Client: What is the starting design, and how does it sit on its target?

Consultant: It is a 66-residue minibinder with three helices, and its target is a DUF4286 family protein from Chloroflexota.

Target sequence: MAKYYYFAFSDCNDLDREEEYNDWYANTHIPDMLETPGMIRATRWESADSEDKTVRKYLALYEFETDDLEDFNQKVAVVGKSTMDRGRFSDLPIFDPGNVPRIYKQIMPAKEADTDKQKEWLERM

Starting design: MSERTIRIFRRALREAFEEAEERGNDDINVYLELLSEYFNDKYGDEVEDEEYSLEELQDMMLAYFF

Predicted complex (target, then binder):
């Protein structure tokens, strides 16, 4: 078993419906795709750089675990098809398909911040 | 990828899934083969890019679902 992130960058294609797009993503789409066996959790993020129009505004970050990526991709495809067949997809996302790697394998455990050291720095600053 | 190409891809994907459902198949390789038939072949003239490989179509399909 290895743990991975998938980075899904997107924009909304209709600025007047951006709240609808974000509500759909968070409350319909992500919960549906989290039904995929191997999914752990997902979060959505907004770019902190509002001036750079060359990047997508939104990121959906999926955390999953598998011992076989091809098998996981198969499961994602089956779940995804089911959600489309049930009319649960939106036409608002503009996404970035292509050859940019989107899947990253975890190569170290999480390291926790040292909050005592942070307090020491704040006292010096 | 242009907005036009994304719309054509979405259309091809829906048609591929409709045909896969008629066949009773839940196999990503069948999805990709059908997607190539619709996106590269049926709608190829509307997509001004070169033909997409099955690997590229897989990346596009997965990006669409995440």
């Amino acid at each position: 078993m290895a743990k991975y992130y998938y980075f899904a960058f997107s924009d909304c294609n209709d600025l007047d419906r951006e709240e609808e797009y974000n509500d759909w993503y968070a409350n319909t789409h992500i919960p549906d795709m989290l039904e995929t066996p191997g999914m752990i959790r997902a979060t959505r993020w907004e770019s902190a750089d509002s001036e750079d129009k060359t990047v997508r505004k939104y990121l959906a970050l999926y955390e999953f675990e598998t011992d076989d990526l091809e098998d996981f991709n198969q499961k994602v495809a089956v779940v995804g098809k089911s959600t489309m067949d049930r009319g649960r997809f939106s036409d608002l996302p503009i996404f970035d398909p292509g050859n940019v790697p989107r899947i990253y394998k975890q190569i170290m455990p999480a390291k926790e911040a040292d909050t005592d050291k942070q307090k020491e720095w704040l006292e010096r600053m | 990828m242009s907005e036009r190409t994304i719309r054509i891809f979405r259309r091809a994907l829906r048609e591929a899934f409709e045909e896969a459902e008629e066949r009773g198949n839940d196999d990503i390789n069948v999805y990709l083969e059908l997607l190539s038939e619709y996106f590269n072949d049926k709608y190829g003239d509307e997509v001004e890019d070169e033909e997409y490989s099955l690997e590229e179509l897989q990346d596009m399909m997965l990006a669409y679902f995440f």

All structures and outcomes here come from a structure prediction model, so real binding may differ.

The binder's first helix runs along target residues K81, M84, D91, I94 and F95. Its second helix meets the target helix carrying N73, Q74 and A77. The end of its third helix lies against the target's F89 and F95, and its last residue, F66, sits among the target's Y6, M39, Y62 and V76. Each candidate is compared with the baseline, meaning the best design so far.

Client: What happens with the substitutions E3Q, E21S, I28V and F65H together?

Consultant: This candidate is predicted to bind far worse. In the starting design, binder E3 touches target I94, E21 forms a salt bridge with target K81, I28 rests on the target helix around Q74, and F65 covers target A77, G80, M84 and F89. The model cannot place the variant reliably. Losing the salt bridge or putting polar histidine on a nonpolar patch could matter, but the causes can't be separated.

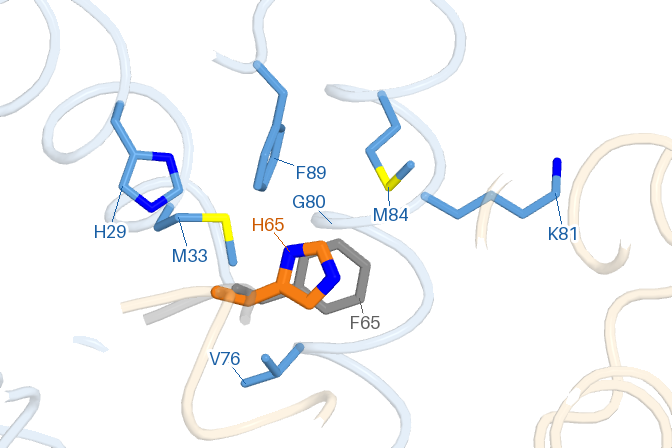
F65H near target H29, M84 and F89, with the variant laid onto the earlier pose, the old side chain gray, the new one orange and target residues blue. In every panel, a dashed line is a polar contact in that particular model; some don't hold up in repeat predictions, and the text doesn't count them.

Client: What about F17I alone, in the first helix?

Consultant: That is expected to reduce affinity. Isoleucine still touches target K81 and M84, and the binder even adds contacts elsewhere, including a salt bridge from its D26 to target K81. The contacts therefore don't explain the result, though a flat ring may cover those long side chains better than a smaller, branched group.

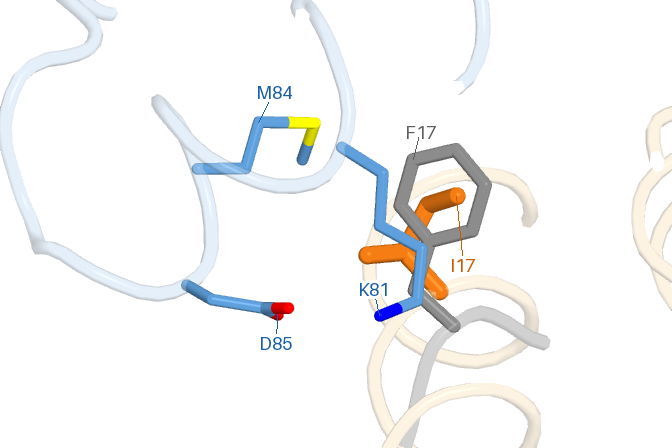
F17I beside target K81, M84 and D85.

Client: And F65L, near the binder's end?

Consultant: It is predicted to bind better, and becomes the baseline. Leucine keeps the backbone hydrogen bond to target H29 and the contacts with G80 and F89, while giving up A77 and M84. The backbone of binder F66 now also bonds to target H29, and binder R10 bonds to the backbone of target P93. Perhaps a smaller hydrophobic side chain lets the tail settle more comfortably.

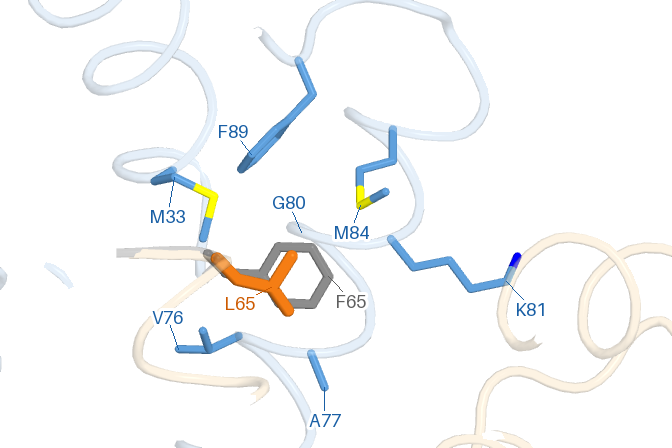
F65L among target A77, G80, M84 and F89.

Client: With L65 in place, how does Y31I do?

Consultant: By the model, it is less likely to bind. The tyrosine in the binder's second helix spans target A77, V78 and K81, whereas isoleucine only grazes K81. It seems too short to replace the ring, and a new contact between binder L65 and target V76 doesn't compensate. Y31 stays.

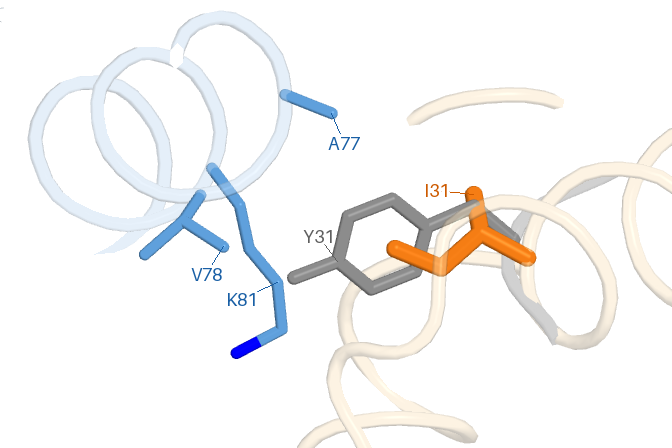
Y31I facing target A77, V78 and K81.

Client: What does Y64Q do in the third helix?

Consultant: The prediction is that it binds worse. Tyrosine lies against target M84, F89 and F95, but glutamine reaches only F95. Binder I6 and F9 also lose their hold on that target residue. I infer that removing the ring leaves this hydrophobic patch poorly covered, and the baseline keeps Y64.

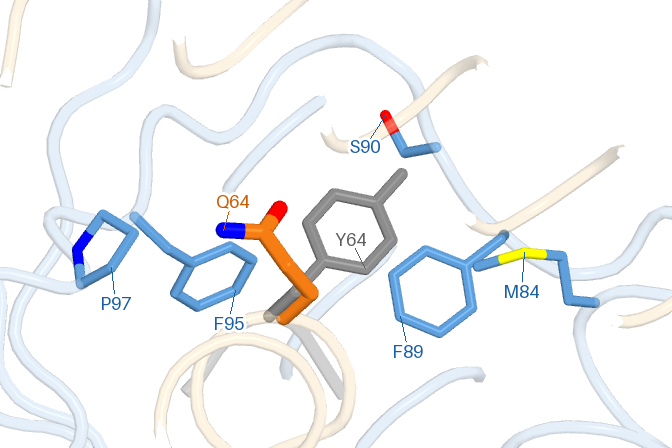
Y64Q near target M84, F89 and F95.

Client: How about F66D, at the very last position?

Consultant: A large drop in affinity is expected. Aspartate makes a hydrogen bond to target Y6 and touches A8, but loses phenylalanine's contacts with target M39, Y62 and V76. Farther away, binder D26 and I28 lose their backbone bonds to target Q74. Putting a charge into this largely hydrophobic pocket probably costs much more than the new bond returns.

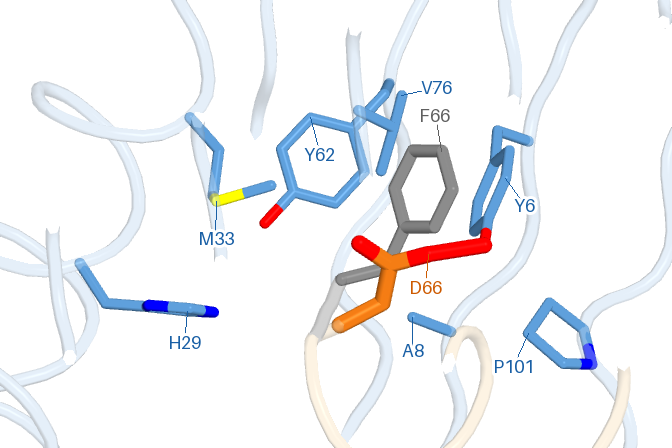
F66D among target Y6, A8, Y62 and V76.

Client: Suppose we combine E21Q, D26P, Y64L and F66Y.

Consultant: That candidate is far less likely to bind, and the model finds no dependable arrangement for it. It removes the charge that pairs with target K81 and the ring that covers target M84 and F89, while adding a hydroxyl to the pocket residue. Proline also lacks a backbone NH and restricts the binder loop that bonds to target Q74. Any of these could contribute.

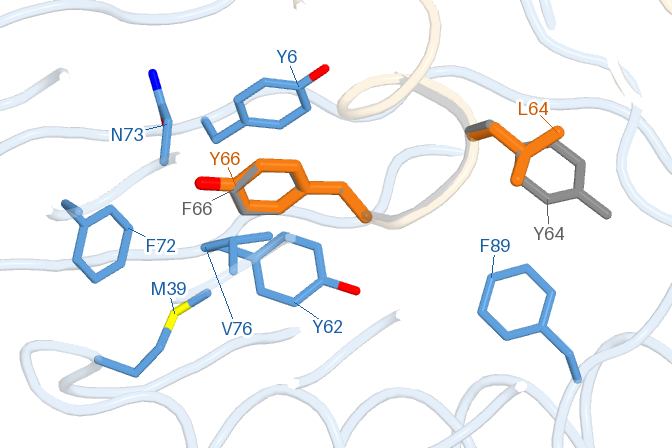
F66Y and Y64L with target Y6, M39, Y62, V76 and F89.

Client: What if the binder's small A63 grows, as in A63L?

Consultant: Predicted binding is about the same. Leucine keeps alanine's backbone bond to target Y6 and adds contacts with target A8, F95, P97 and R102, while binder R14 gains a salt bridge to target D91. There is evidently room, but the added contacts bring no clear benefit, so the baseline retains alanine.

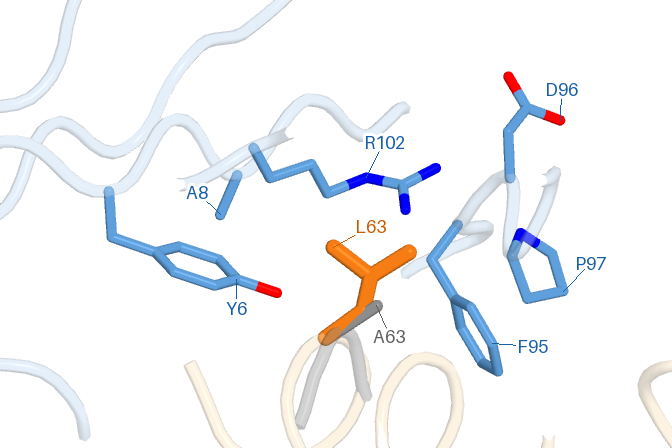
A63L near target A8, F95, P97 and R102.

Client: How do I6Q, R10F, L32V and Y64Q fare as a set?

Consultant: They are expected to enhance affinity, and all four enter the baseline. Binder Q6 keeps contact with target F95, hydrogen-bonds to its backbone and also touches I94. Binder F10 trades arginine's bond to the target P93 backbone for contacts with target M84, F89, S90 and D91. Position 32 has no lasting target contact before or after, and Q64 again reaches only target F95.

Since Y64Q alone is predicted to bind worse, its context matters. The new ring at position 10 may take over the M84 and F89 surface that Y64 leaves, although no candidate isolates that effect.

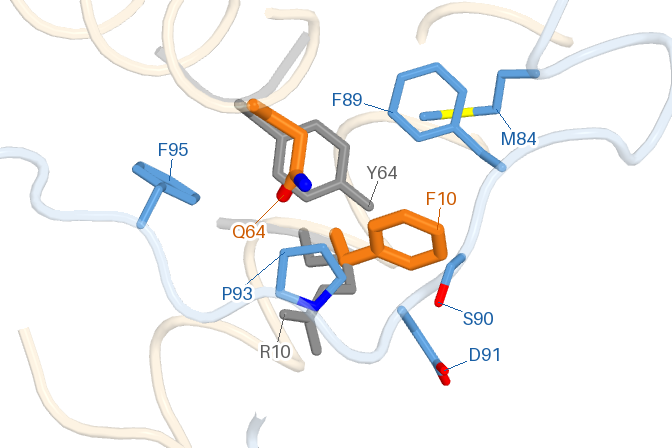
R10F and Y64Q around target M84, F89, S90, D91 and F95.

Client: From there, what comes of Q6E, D26F, D27N and D59E?

Consultant: The candidate is predicted to bind much worse. It adopts a different pose, with binder position 26 leaving target Q74 and V78 for N13 and I94. Binder E6 has no stable contact, and positions 27 and 59, already marginal, brush different target residues. A charge beside target F95 or a bulky ring in the loop might upset the original fit, but neither is tested alone.

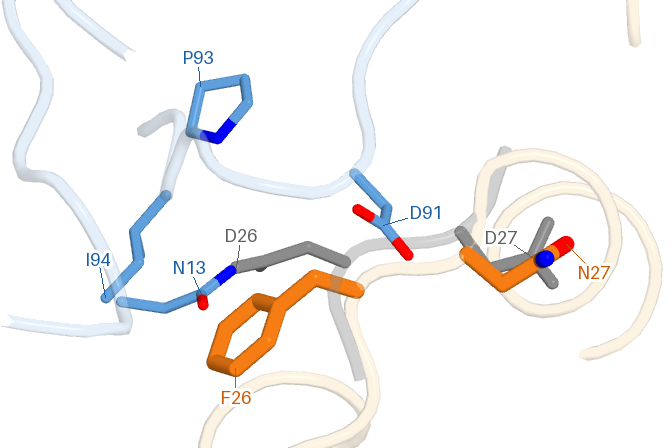
D26F and D27N near target N13, D91 and I94, with the old binder laid onto the new pose.

Client: What does the substitution F10Y change?

Consultant: Expected affinity is essentially unchanged. Tyrosine meets the same target residues, M84, F89, S90 and D91. That suggests the ring does the work and the hydroxyl is simply tolerated. The baseline keeps F10.

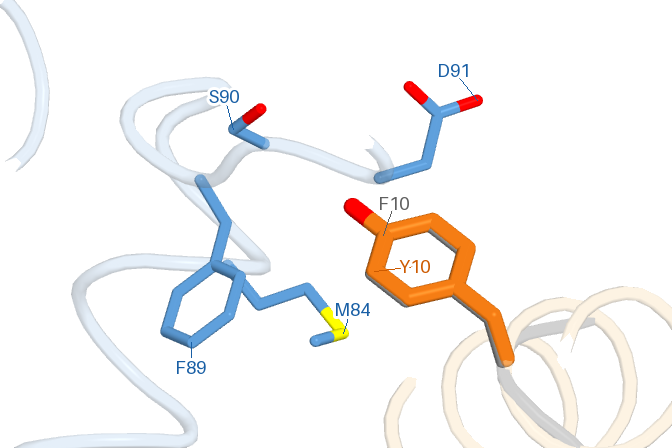
F10Y against target M84, F89, S90 and D91.

Client: And A63L on this baseline?

Consultant: It is about as likely to bind, by the model. Alanine here touches only target F95. Leucine adds target Y6, A8, P97 and R102 and restores the backbone bond to Y6, while binder F9 loses contact with target F95. In both backgrounds, filling this space makes little predicted difference, so A63 remains.

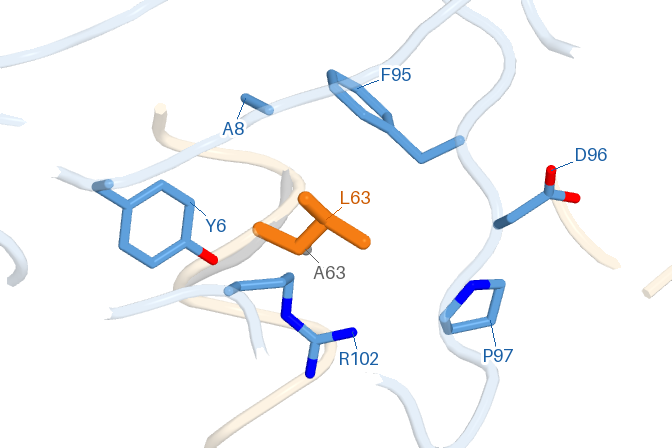
A63L beside target Y6, A8, F95, P97 and R102.

Client: Take E3Q, F9E, D26E and Y31E together. What then?

Consultant: Binding is predicted to be far worse, with no trustworthy placement of the binder. In the baseline, F9 rests on target F95 and Y31 on target A77 and K81. Replacing both rings with glutamate plausibly strips away hydrophobic cover, even with a positive lysine nearby. The changes beside target I94 and Q74 may also play a part.

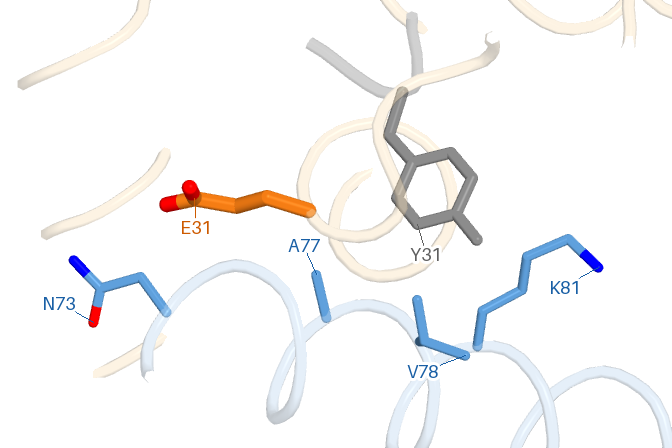
Y31E near target A77, V78 and K81, with the variant laid onto the earlier pose.

Client: What is the effect of Q58A in the third helix?

Consultant: It is expected to reduce affinity. Glutamine only brushes target N73, and alanine makes no persistent contact. So small a difference in contacts doesn't really account for the outcome. The baseline keeps Q58.

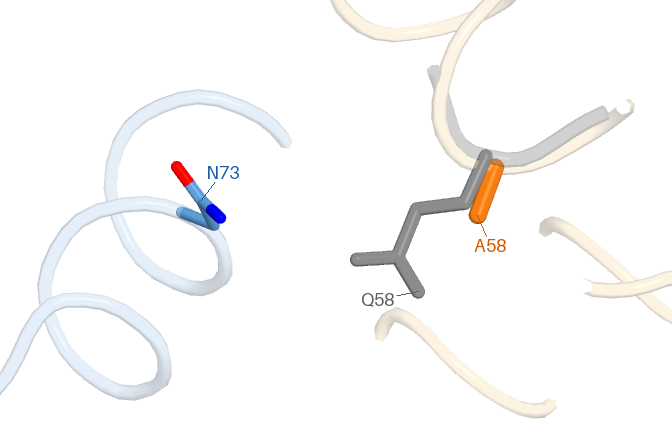
Q58A near target N73.

Client: How do L13R, D26T, M60F and L65E work out?

Consultant: By the model, this candidate is much less likely to bind, and its position on the target is uncertain. Charges replace binder L13, which touches target M84, and L65, which lies against target G80 and F89. Those nonpolar surfaces probably suit leucine better. The loop at target Q74 changes too, as does M60 at the fringe of target F95 and P97, so no single substitution can be blamed.

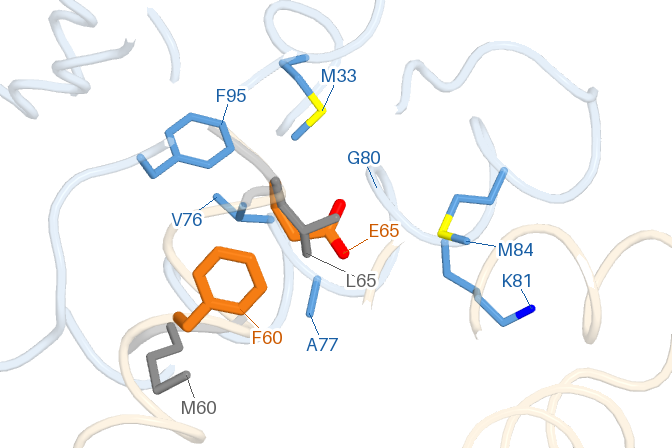
L65E and M60F with target V76, G80, M84 and F95.

Client: What about Q6I, E21D, Y31F and F66L?

Consultant: The predicted affinity stays roughly level, so the baseline stands. Binder I6 still touches target I94 and F95, without glutamine's hydrogen bond. D21 keeps the salt bridge to target K81, and F31 still covers target A77 and K81. L66 stays in the pocket, exchanging target M39 for M33 and losing the backbone bond to H29, while binder A63 regains its bond to target Y6. These substitutions mostly preserve the local chemistry, though gains and losses could be cancelling.

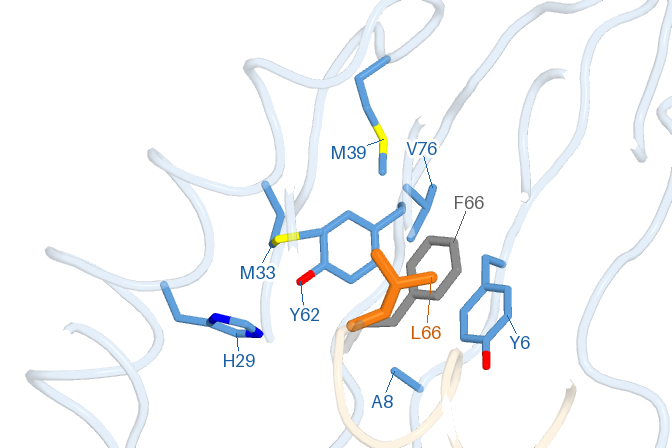
F66L among target Y6, M33, M39, Y62 and V76.

Client: And F17S, D26E, D27Y and Q58R?

Consultant: They are expected to reduce affinity greatly. Binder S17 still touches target M84 and forms hydrogen bonds with target K81 and D85, but offers far less surface than a ring. E26 keeps the bond to target Q74 and loses V78, while Y27 and R58 stay peripheral. Binder F10, L62 and A63 lose their contacts with target M84, V76 and F95, respectively. Losing the ring fits the F17I result, but it isn't isolated here.

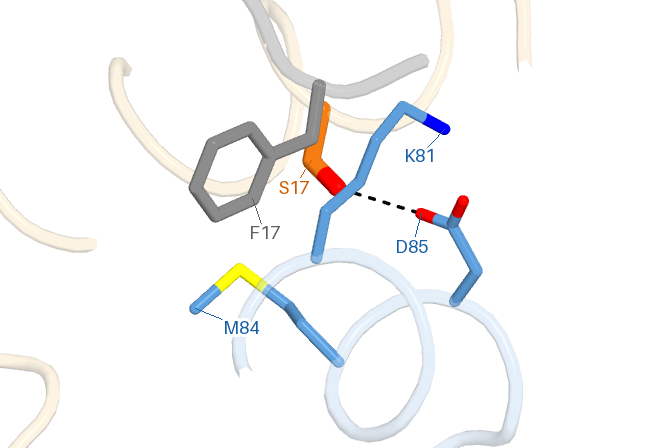
F17S beside target K81, M84 and D85.

Client: Which design comes out best overall?

Consultant: The one carrying F65L together with I6Q, R10F, L32V and Y64Q. It is predicted to bind far better than the starting design, and the model is confident about its interface.

Final design: MSERTQRIFFRALREAFEEAEERGNDDINVYVELLSEYFNDKYGDEVEDEEYSLEELQDMMLAQLF

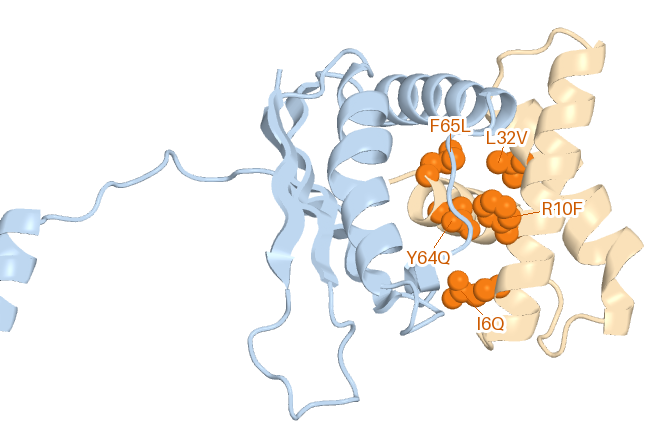
The whole final complex, with the target pale blue, the binder pale orange and side chains that differ from the start shown as orange spheres.

Client: So what does this target want from a binder?

Consultant: The predictions favor hydrophobic cover over the target's M84, F89 and F95, with an aromatic ring reaching M84 and F89. In the best design that ring is at binder position 10, where phenylalanine and tyrosine do about equally well, while Q6 and F9 meet target F95. Rings at binder positions 17 and 31 are preferred to isoleucine along the target helix bearing A77 and K81.

At the binder's tail, the model prefers leucine to phenylalanine at 65, and wants a hydrophobic residue at 66 for the pocket around target Y6, Y62 and V76. The best design also retains an acid at 21 for target K81, backbone bonds to target Q74, Y25, H29 and Y62, and glutamine at 58.

The predictions argue against aspartate at 66 and against removing the ring at 64 with nothing else covering its patch. Charges at 9, 13, 31 or 65 and changes to D26 also look risky, though they appear only in combinations. Extra contacts alone, as with leucine at 63, need not improve predicted binding.